The starting design was a helical minibinder of 64 residues, modelled against 2-amino-4-hydroxy-6-hydroxymethyldihydropteridine pyrophosphokinase, a folate biosynthesis enzyme from Pseudomonadota.

Target: MDVVGVLESVPFPVSAFVGLGANLGDPVCAVRHAVAELARIAVTRVERVSSLYRTTPVDAAGPDFINAVAEVRTALPALDLLAALHEIEHRSHRVRTYRNAPRTLDLDLLLYADTALALPGLVVPHPRMWERAFVLIPLAEIAPEKVSNSLMEAVASQAVCRVGSAESVSTPEAG

Starting binder: MSERDRENAKLLMKMARKRYGEVPRSLLAEILSDFFGVEFTEEDVEEFLASLSEEEYDEVMRRN

Backbone model:
């Protein structure tokens, strides 16, 4: 128990950042629904969510992606949070189980507190986030201190445009 | 408190005890306040604990 107690010295709840992406079916709806699913994870709440962004795939044939980044407050350990994200992806993909069906929703654990973890199946900070405008631009919207000017300059050539709100209820009364 | 909020509060208290051992009500109140984004007092913690069944209380407050 002593070793486990030492490993659990990280305070909780902590902030974690999740990347969301979808490109098939209704990707705006998929991302908005995924944000709602994040709020249902045990001992986890959504703190902030970026706007929705559209990116054009450069190498792959296929529709544009809709991307967002969410900050959650969570008491889950990083591996448990990752497992919860995978479960949300599974529920999203399971309806299309005709073998090797394309994934329509991707959830990535980008950051977990101020930690650096390299465990089997989990690397945070996410190793590819620093080269992806579709991560850095939404992340900078909600947590500009996480993204330096030089990082933003390095991804400036990647086409990403803001297209709307990630929250599904935005029906202001016309009156 | 919603059923989901109730389940989260139980789990947070259980996790706090697992990490810190015996946890004073003031620390539980701070943890719950931080998570829920609204003030929880020690009185709120006592009222919540009093609302638990014997089985729930044992699960939350039992040491491993």
């Amino acid at each position: 128990m002593d070793v486990v107690g030492v490993l659990e010295s990280v305070p909780f709840p902590v902030s974690a950042f999740v990347g969301l992406g979808a490109n098939l079916g209704d990707p705006v709806c998929a991302v908005r629904h995924a944000v709602a699913e994040l709020a249902r994870i045990a001992v986890t709440r959504v703190e902030r969510v970026s706007s929705l962004y559209r990116t054009t795939p450069v190498d792959a044939a296929g529709p544009d992606f809709i991307n967002a980044v969410a900050e959650v407050r969570t008491a889950l350990p990083a591996l448990d949070l990752l497992a919860a994200l995978h479960e949300i992806e599974h529920r999203s993909h399971r309806v299309r189980t005709y073998r090797n069906a394309p994934r329509t929703l991707d959830l990535d654990l980008l950051l977990y507190a101020d930690t650096a973890l390299a465990l089997p199946g989990l690397v945070v900070p996410h190793p590819r986030m620093w080269e992806r405008a579709f991560v850095l631009i939404p992340l900078a919207e909600i947590a500009p201190e996480k993204v330096s000017n030089s990082l933003m300059e390095a991804v400036a050539s990647q086409a990403v445009c803001r297209v709307g709100s990630a929250e599904s209820v935005s029906t202001p009364e016309a009156g | 408190m919603s059923e989901r909020d109730r389940e989260n509060a139980k789990l947070l208290m259980k996790m706090a005890r697992k990490r810190y051992g015996e946890v004073p009500r003031s620390l539980l109140a701070e943890i719950l306040s931080d998570f829920f984004g609204v003030e929880f007092t020690e009185e709120d913690v006592e009222e919540f604990l009093a609302s638990l069944s014997e089985e729930e209380y044992d699960e939350v407050m039992r040491r491993n």

The binder's first two helices made the interface. On helix 1, Arg4 and Asn8 hydrogen-bonded to the target's backbone, while Leu11 and Leu12 rested against the target's Val43. Helix 2 lay across the target's Phe12 and Pro13 and reached its strand residues Thr44, Arg45 and Arg73. All structures and binding outcomes here were computed, not measured.

## Mutant 1: R19Y/I31W/D34E

The binder's Arg19 hydrogen-bonded to the backbone of target Val10 and, like Ile31, touched target Phe12. Binder Asp34 met the target's Pro13 and formed a salt bridge with its Arg73. Replacing all three was predicted to impair binding. No reliable pose emerged, though the new aromatic rings may have crowded the target loop.

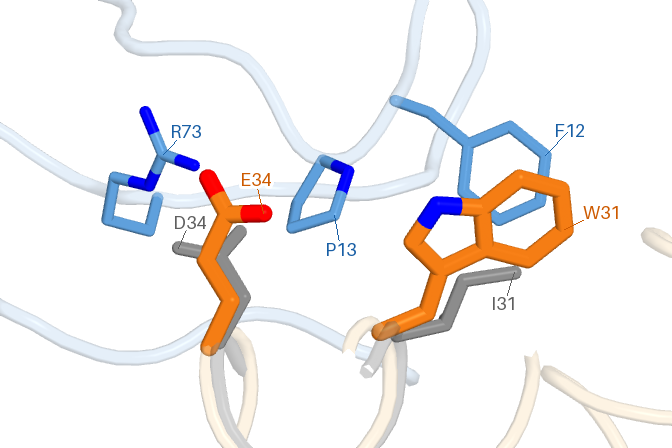
D34E and I31W laid onto the earlier pose, with old side chains in gray, new ones in orange and target Phe12, Pro13 and Arg73 in blue. Only one of the repeated predictions is pictured each time, with dashes for its possible hydrogen bonds; the discussion ignores those that don't recur across predictions.

## Mutant 2: R4E/R19V

Binder Arg4 hydrogen-bonded to the backbone of target Ala39, Arg40, Ile41 and Thr44, and Arg19 to that of Val10. These mutations were expected to hurt, and the binder could not be placed with confidence. Glutamate cannot donate hydrogen bonds to backbone carbonyls as arginine does, which may explain part of the loss.

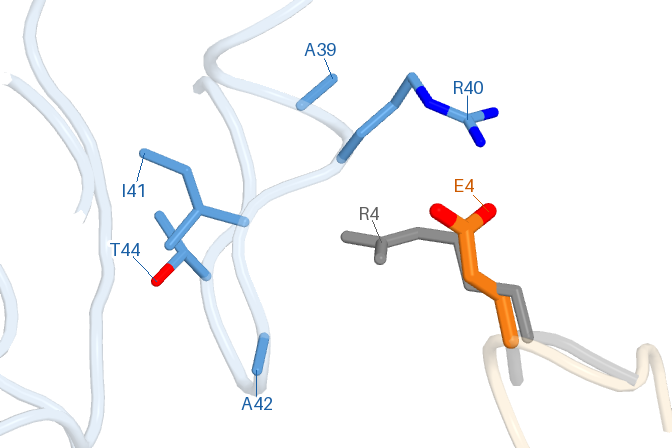
R4E beside target Ala39, Arg40, Ile41, Ala42 and Thr44.

## Mutant 3: D34I/F35L

Next to Asp34 and its salt bridge, binder Phe35 lay against target Pro13, Val43, Thr44 and Arg45. The modelled interface improved, making this the best design so far. Ile34 gave up the salt bridge but packed against the target's Phe12, Pro13 and Arg73, and its backbone hydrogen-bonded to Arg45. Leu35 kept most of the phenylalanine's contacts. Covering the nonpolar loop may have been worth more than an exposed charge pair, although neither mutation was tried alone.

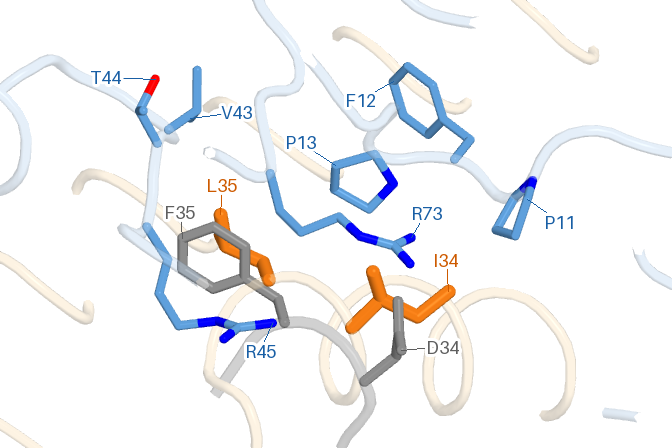
F35L and D34I with target Phe12, Pro13, Val43, Thr44, Arg45 and Arg73.

## Mutant 4: R19H/Y20F

Binder Arg19 and Tyr20 now both leaned on target Phe12. Changing the pair was predicted to be deleterious. His19 hydrogen-bonded to the backbone of target Ser9 and touched Val10 and Pro11, while Phe20 met Pro11 and Phe12. Binder Leu35 lost target Pro13, but the contacts gave no clear explanation.

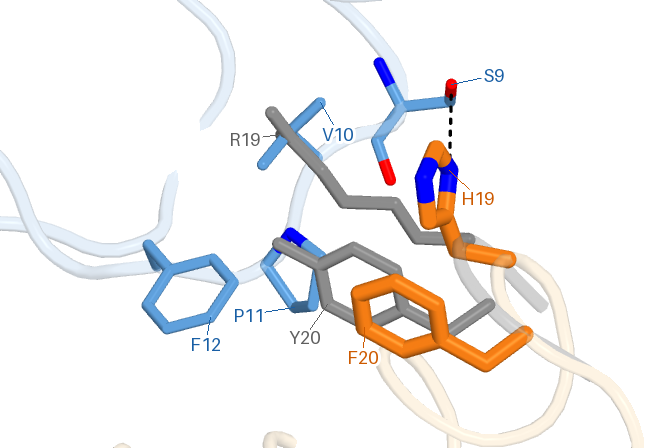
R19H and Y20F near target Ser9, Val10, Pro11 and Phe12, with the old binder laid onto the new pose.

## Mutant 5: L35W/G37F

Binder Leu35 sat among target Pro13, Val43 and Thr44, while Gly37 only grazed Arg45. The modelled interface deteriorated sharply, leaving no dependable pose. Tryptophan may have been too large for the site, or the binder's loop may have tolerated phenylalanine poorly.

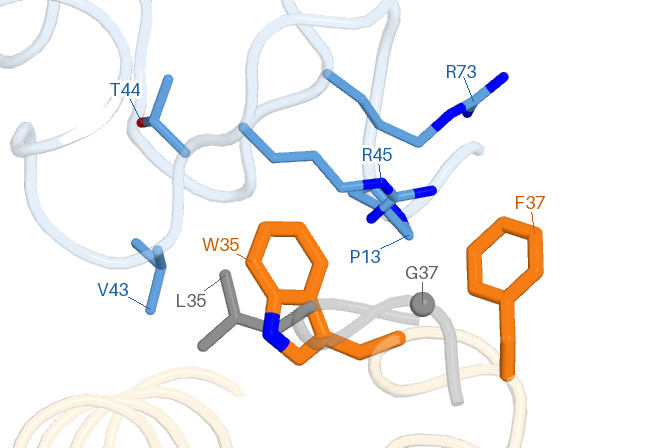
L35W and G37F by target Pro13, Val43, Thr44 and Arg45.

## Mutant 6: L11M/L35Q

Both of these binder leucines touched target Val43. Exchanging them was expected to hurt badly. The pose was uncertain, but burying glutamine's polar amide against valine and proline would plausibly be costly.

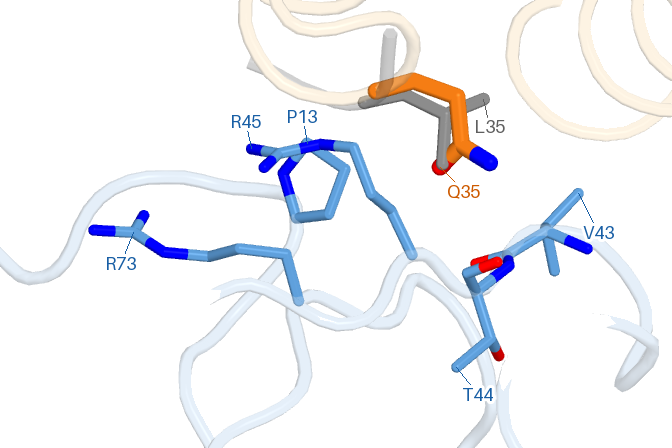
L35Q laid onto the earlier pose near target Pro13, Val43 and Thr44.

## Mutant 7: L12I/I34L

Binder Leu12 and Ile34 both contacted target Phe12 and Pro13. Swapping each for its isomer was predicted to impair binding severely, and no trustworthy pose was found. Only the branching changed, suggesting that shape mattered at one or both positions.

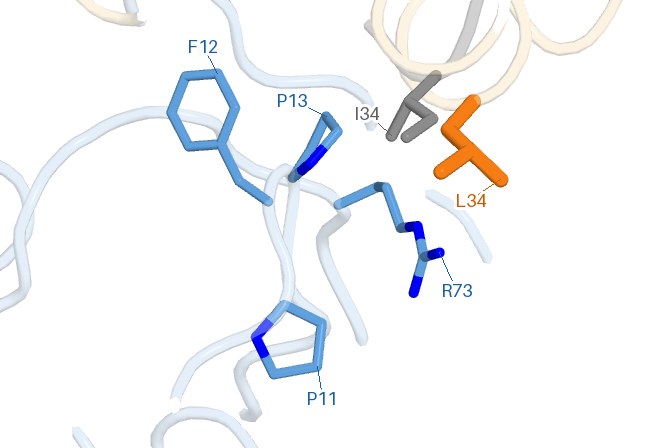
I34L with target Pro11, Phe12, Pro13 and Arg73.

## Mutant 8: S2W/R19H/G37D

Binder Ser2 had no lasting target contact, Arg19 touched target Phe12, and Gly37 brushed Arg45. The combination was predicted to be strongly deleterious. Without a settled pose, the cause remained unclear.

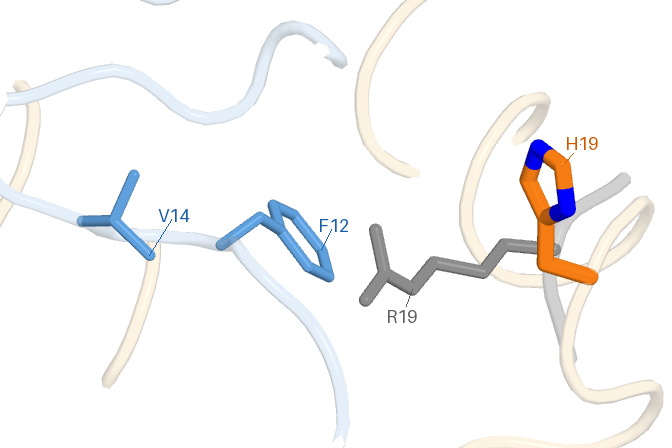
R19H near target Phe12 and Val14.

## Mutant 9: N8I/I34D

Binder Asn8 hydrogen-bonded to the backbone of target Val43, and Ile34 covered the target's Phe12 and Pro13. Here the modelled interface deteriorated greatly, with no convincing placement. Isoleucine's side chain cannot make that hydrogen bond, and restoring aspartate probably sacrificed nonpolar packing as well.

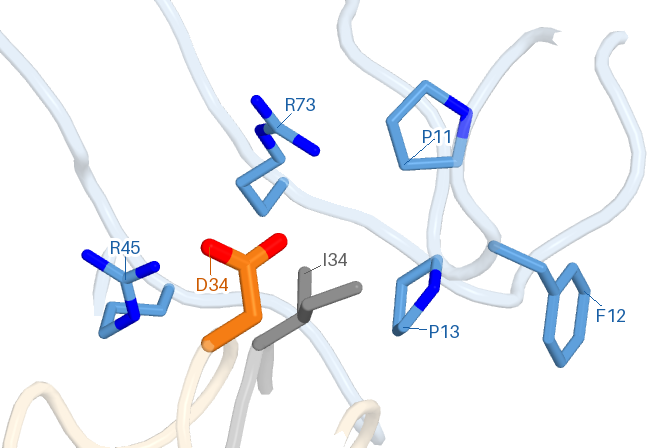
I34D laid onto the earlier pose by target Phe12, Pro13, Arg45 and Arg73.

## Mutant 10: R4E/L11E

Binder Arg4 engaged the backbone of target Ala39, Arg40 and Ile41, while Leu11 rested on Val43. A large loss of binding was predicted, and the pose was unresolved. The glutamates would presumably have set negative charge against both carbonyl oxygens and a hydrophobic side chain.

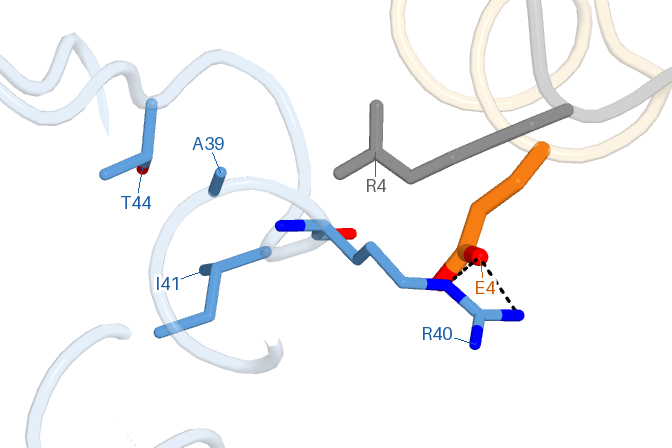
R4E alongside target Ala39, Arg40, Ile41 and Thr44.

## Mutant 11: A16G/Y20F

Binder Ala16 skimmed target Phe12, and Tyr20 packed against it. Trimming both was expected to hurt considerably. No firm pose resulted; glycine may have weakened helix 1, or the tyrosine hydroxyl may have mattered.

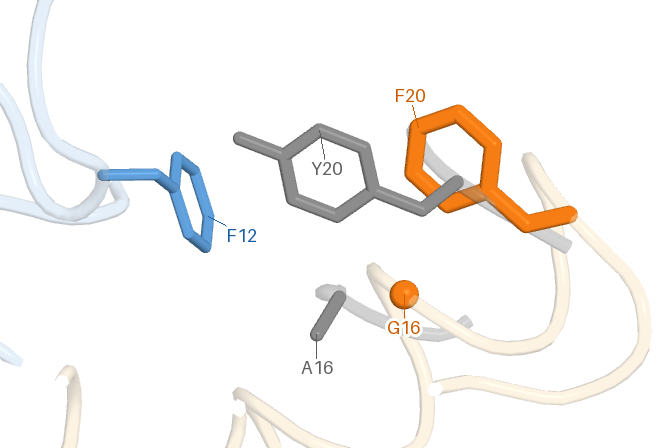
Y20F and A16G laid onto the earlier pose beside target Phe12.

## Mutant 12: R4E/L35I/F36L

Binder Arg4 bonded to the target's backbone, Leu35 nestled against its Val43, and Phe36 scarcely reached its Arg45. This set was predicted to be highly deleterious and gave no credible pose. Losing the arginine was again a likely contributor, though isoleucine may also have fitted poorly.

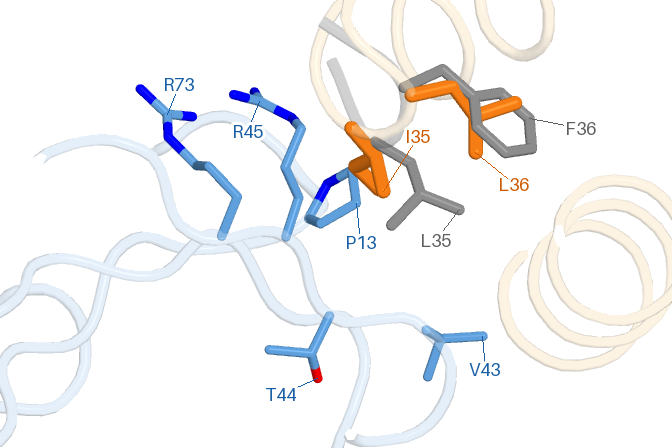
L35I and F36L laid onto the earlier pose near target Pro13, Val43, Thr44 and Arg45.

## Mutant 13: R19H/I31A

Binder Arg19 and Ile31 each contacted target Phe12. These mutations were predicted to improve binding and were carried forward. His19 made no consistent contact, Ala31 still touched target Phe12, and binder Ala16 now packed there too, although Leu35 lost target Pro13. The smaller residue at 31 may have let the ring settle between the helices. R19H had also appeared in mutants 4 and 8, so its presence did not decide the outcome by itself.

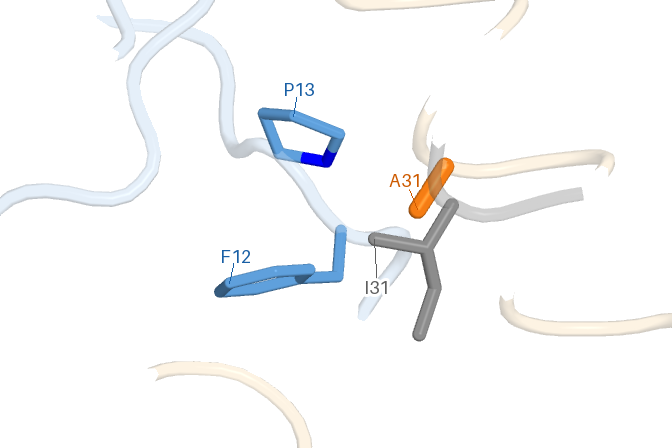
I31A next to target Phe12 and Pro13.

## Mutant 14: L35V/F36N

Binder Leu35 touched target Val43 and Thr44, and its backbone hydrogen-bonded to Arg45, which Phe36 only grazed. The modelled interface deteriorated. The binder shifted, and Val35 met target Pro13 and Val43 but lacked the Thr44 contact and the hydrogen bond. Binder Leu12 and Met15 also lost contacts, while others formed elsewhere. Valine may have been too short to hold helix 2 against the strand.

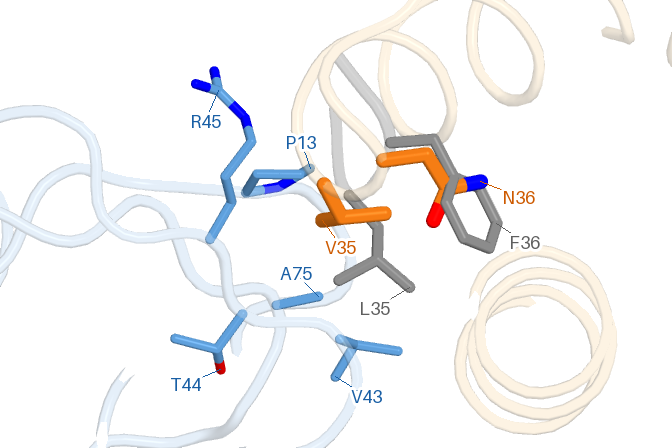
L35V and F36N with target Pro13, Val43, Thr44, Arg45 and Ala75.

## Mutant 15: G37D/V38E/M61L

Binder Gly37 lay just within reach of target Arg45, while Val38 and Met61 had no regular target contact. The three mutations were predicted to be beneficial, giving a new best design so far. Asp37 formed a salt bridge with target Arg45, whereas Glu38 and Leu61 stayed clear. Binder Leu12 and Met15 moved onto target Pro11, and Arg4 regained its bond to the backbone of target Thr44. The charge pair was the likeliest cause, though G37D had not been enough in mutant 8.

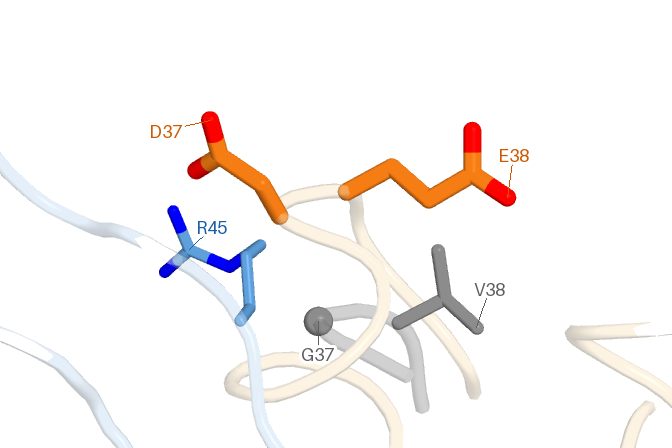
G37D and V38E near target Arg45.

## Mutant 16: L11I/A31V/D37G

Binder Leu11 touched target Val43, Ala31 met Phe12 and Pro13, and Asp37 paired with Arg45. Altering them was predicted to impair binding substantially. Ile11 and Val31 kept the same partners, but Gly37 lost the salt bridge. Binder His19 and Leu27 left the target loop, while Tyr20 reached target Ser9. The missing charge probably contributed, and added bulk at 31 may have too.

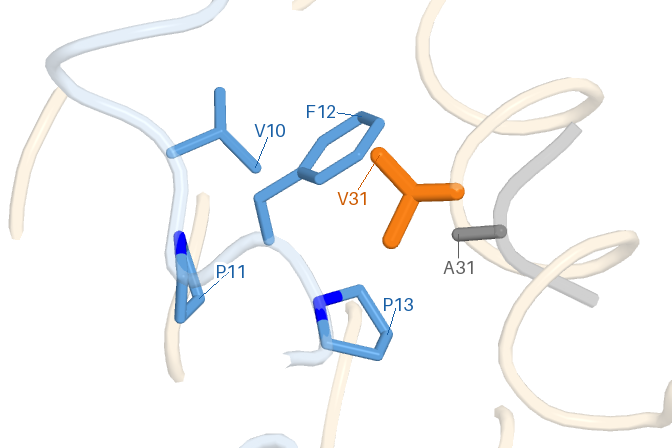
A31V beside target Val10, Pro11, Phe12 and Pro13.

## What the predictions favored

The best design overall was mutant 15, which carried R19H/I31A/D34I/F35L/G37D/V38E/M61L. It had a confidently modelled interface and was predicted to bind far better than the start.

Final binder: MSERDRENAKLLMKMARKHYGEVPRSLLAEALSILFDEEFTEEDVEEFLASLSEEEYDEVLRRN

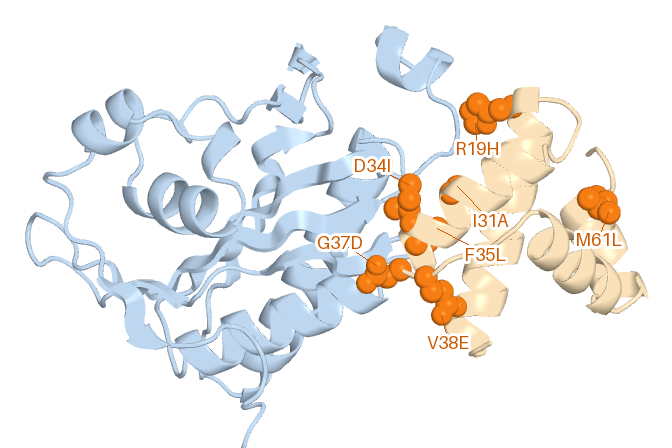
The final complex, with the target in pale blue, the binder in pale orange and side chains that differ from the start as orange spheres.

The predictions favored a nonpolar center with polar contacts at its edges. At one edge, binder Arg4 and Asn8 supplied hydrogen bonds to the target's backbone from Ala39 to Thr44. At the other, an aspartate at binder position 37 paired with target Arg45.

In between, the target's Val43 was met by binder Leu11 and Leu35, and its Pro11 by Leu12, Met15 and His19. Target Phe12 and Pro13 were best served by a small residue at binder position 31 and isoleucine at 34, with Leu27 and Glu30 also against Phe12 and Tyr20 on Val10.

Mutations always came in groups, so each position's role remained an inference. With that caveat, the predictions argued against acidic residues at binder positions 4, 11 and 34, tryptophan at 31 or 35, a polar or β-branched residue at 35, and glycine at 16. Even swaps between leucine and isoleucine at positions 11, 12, 34 and 35 appeared only in mutants predicted to bind far worse.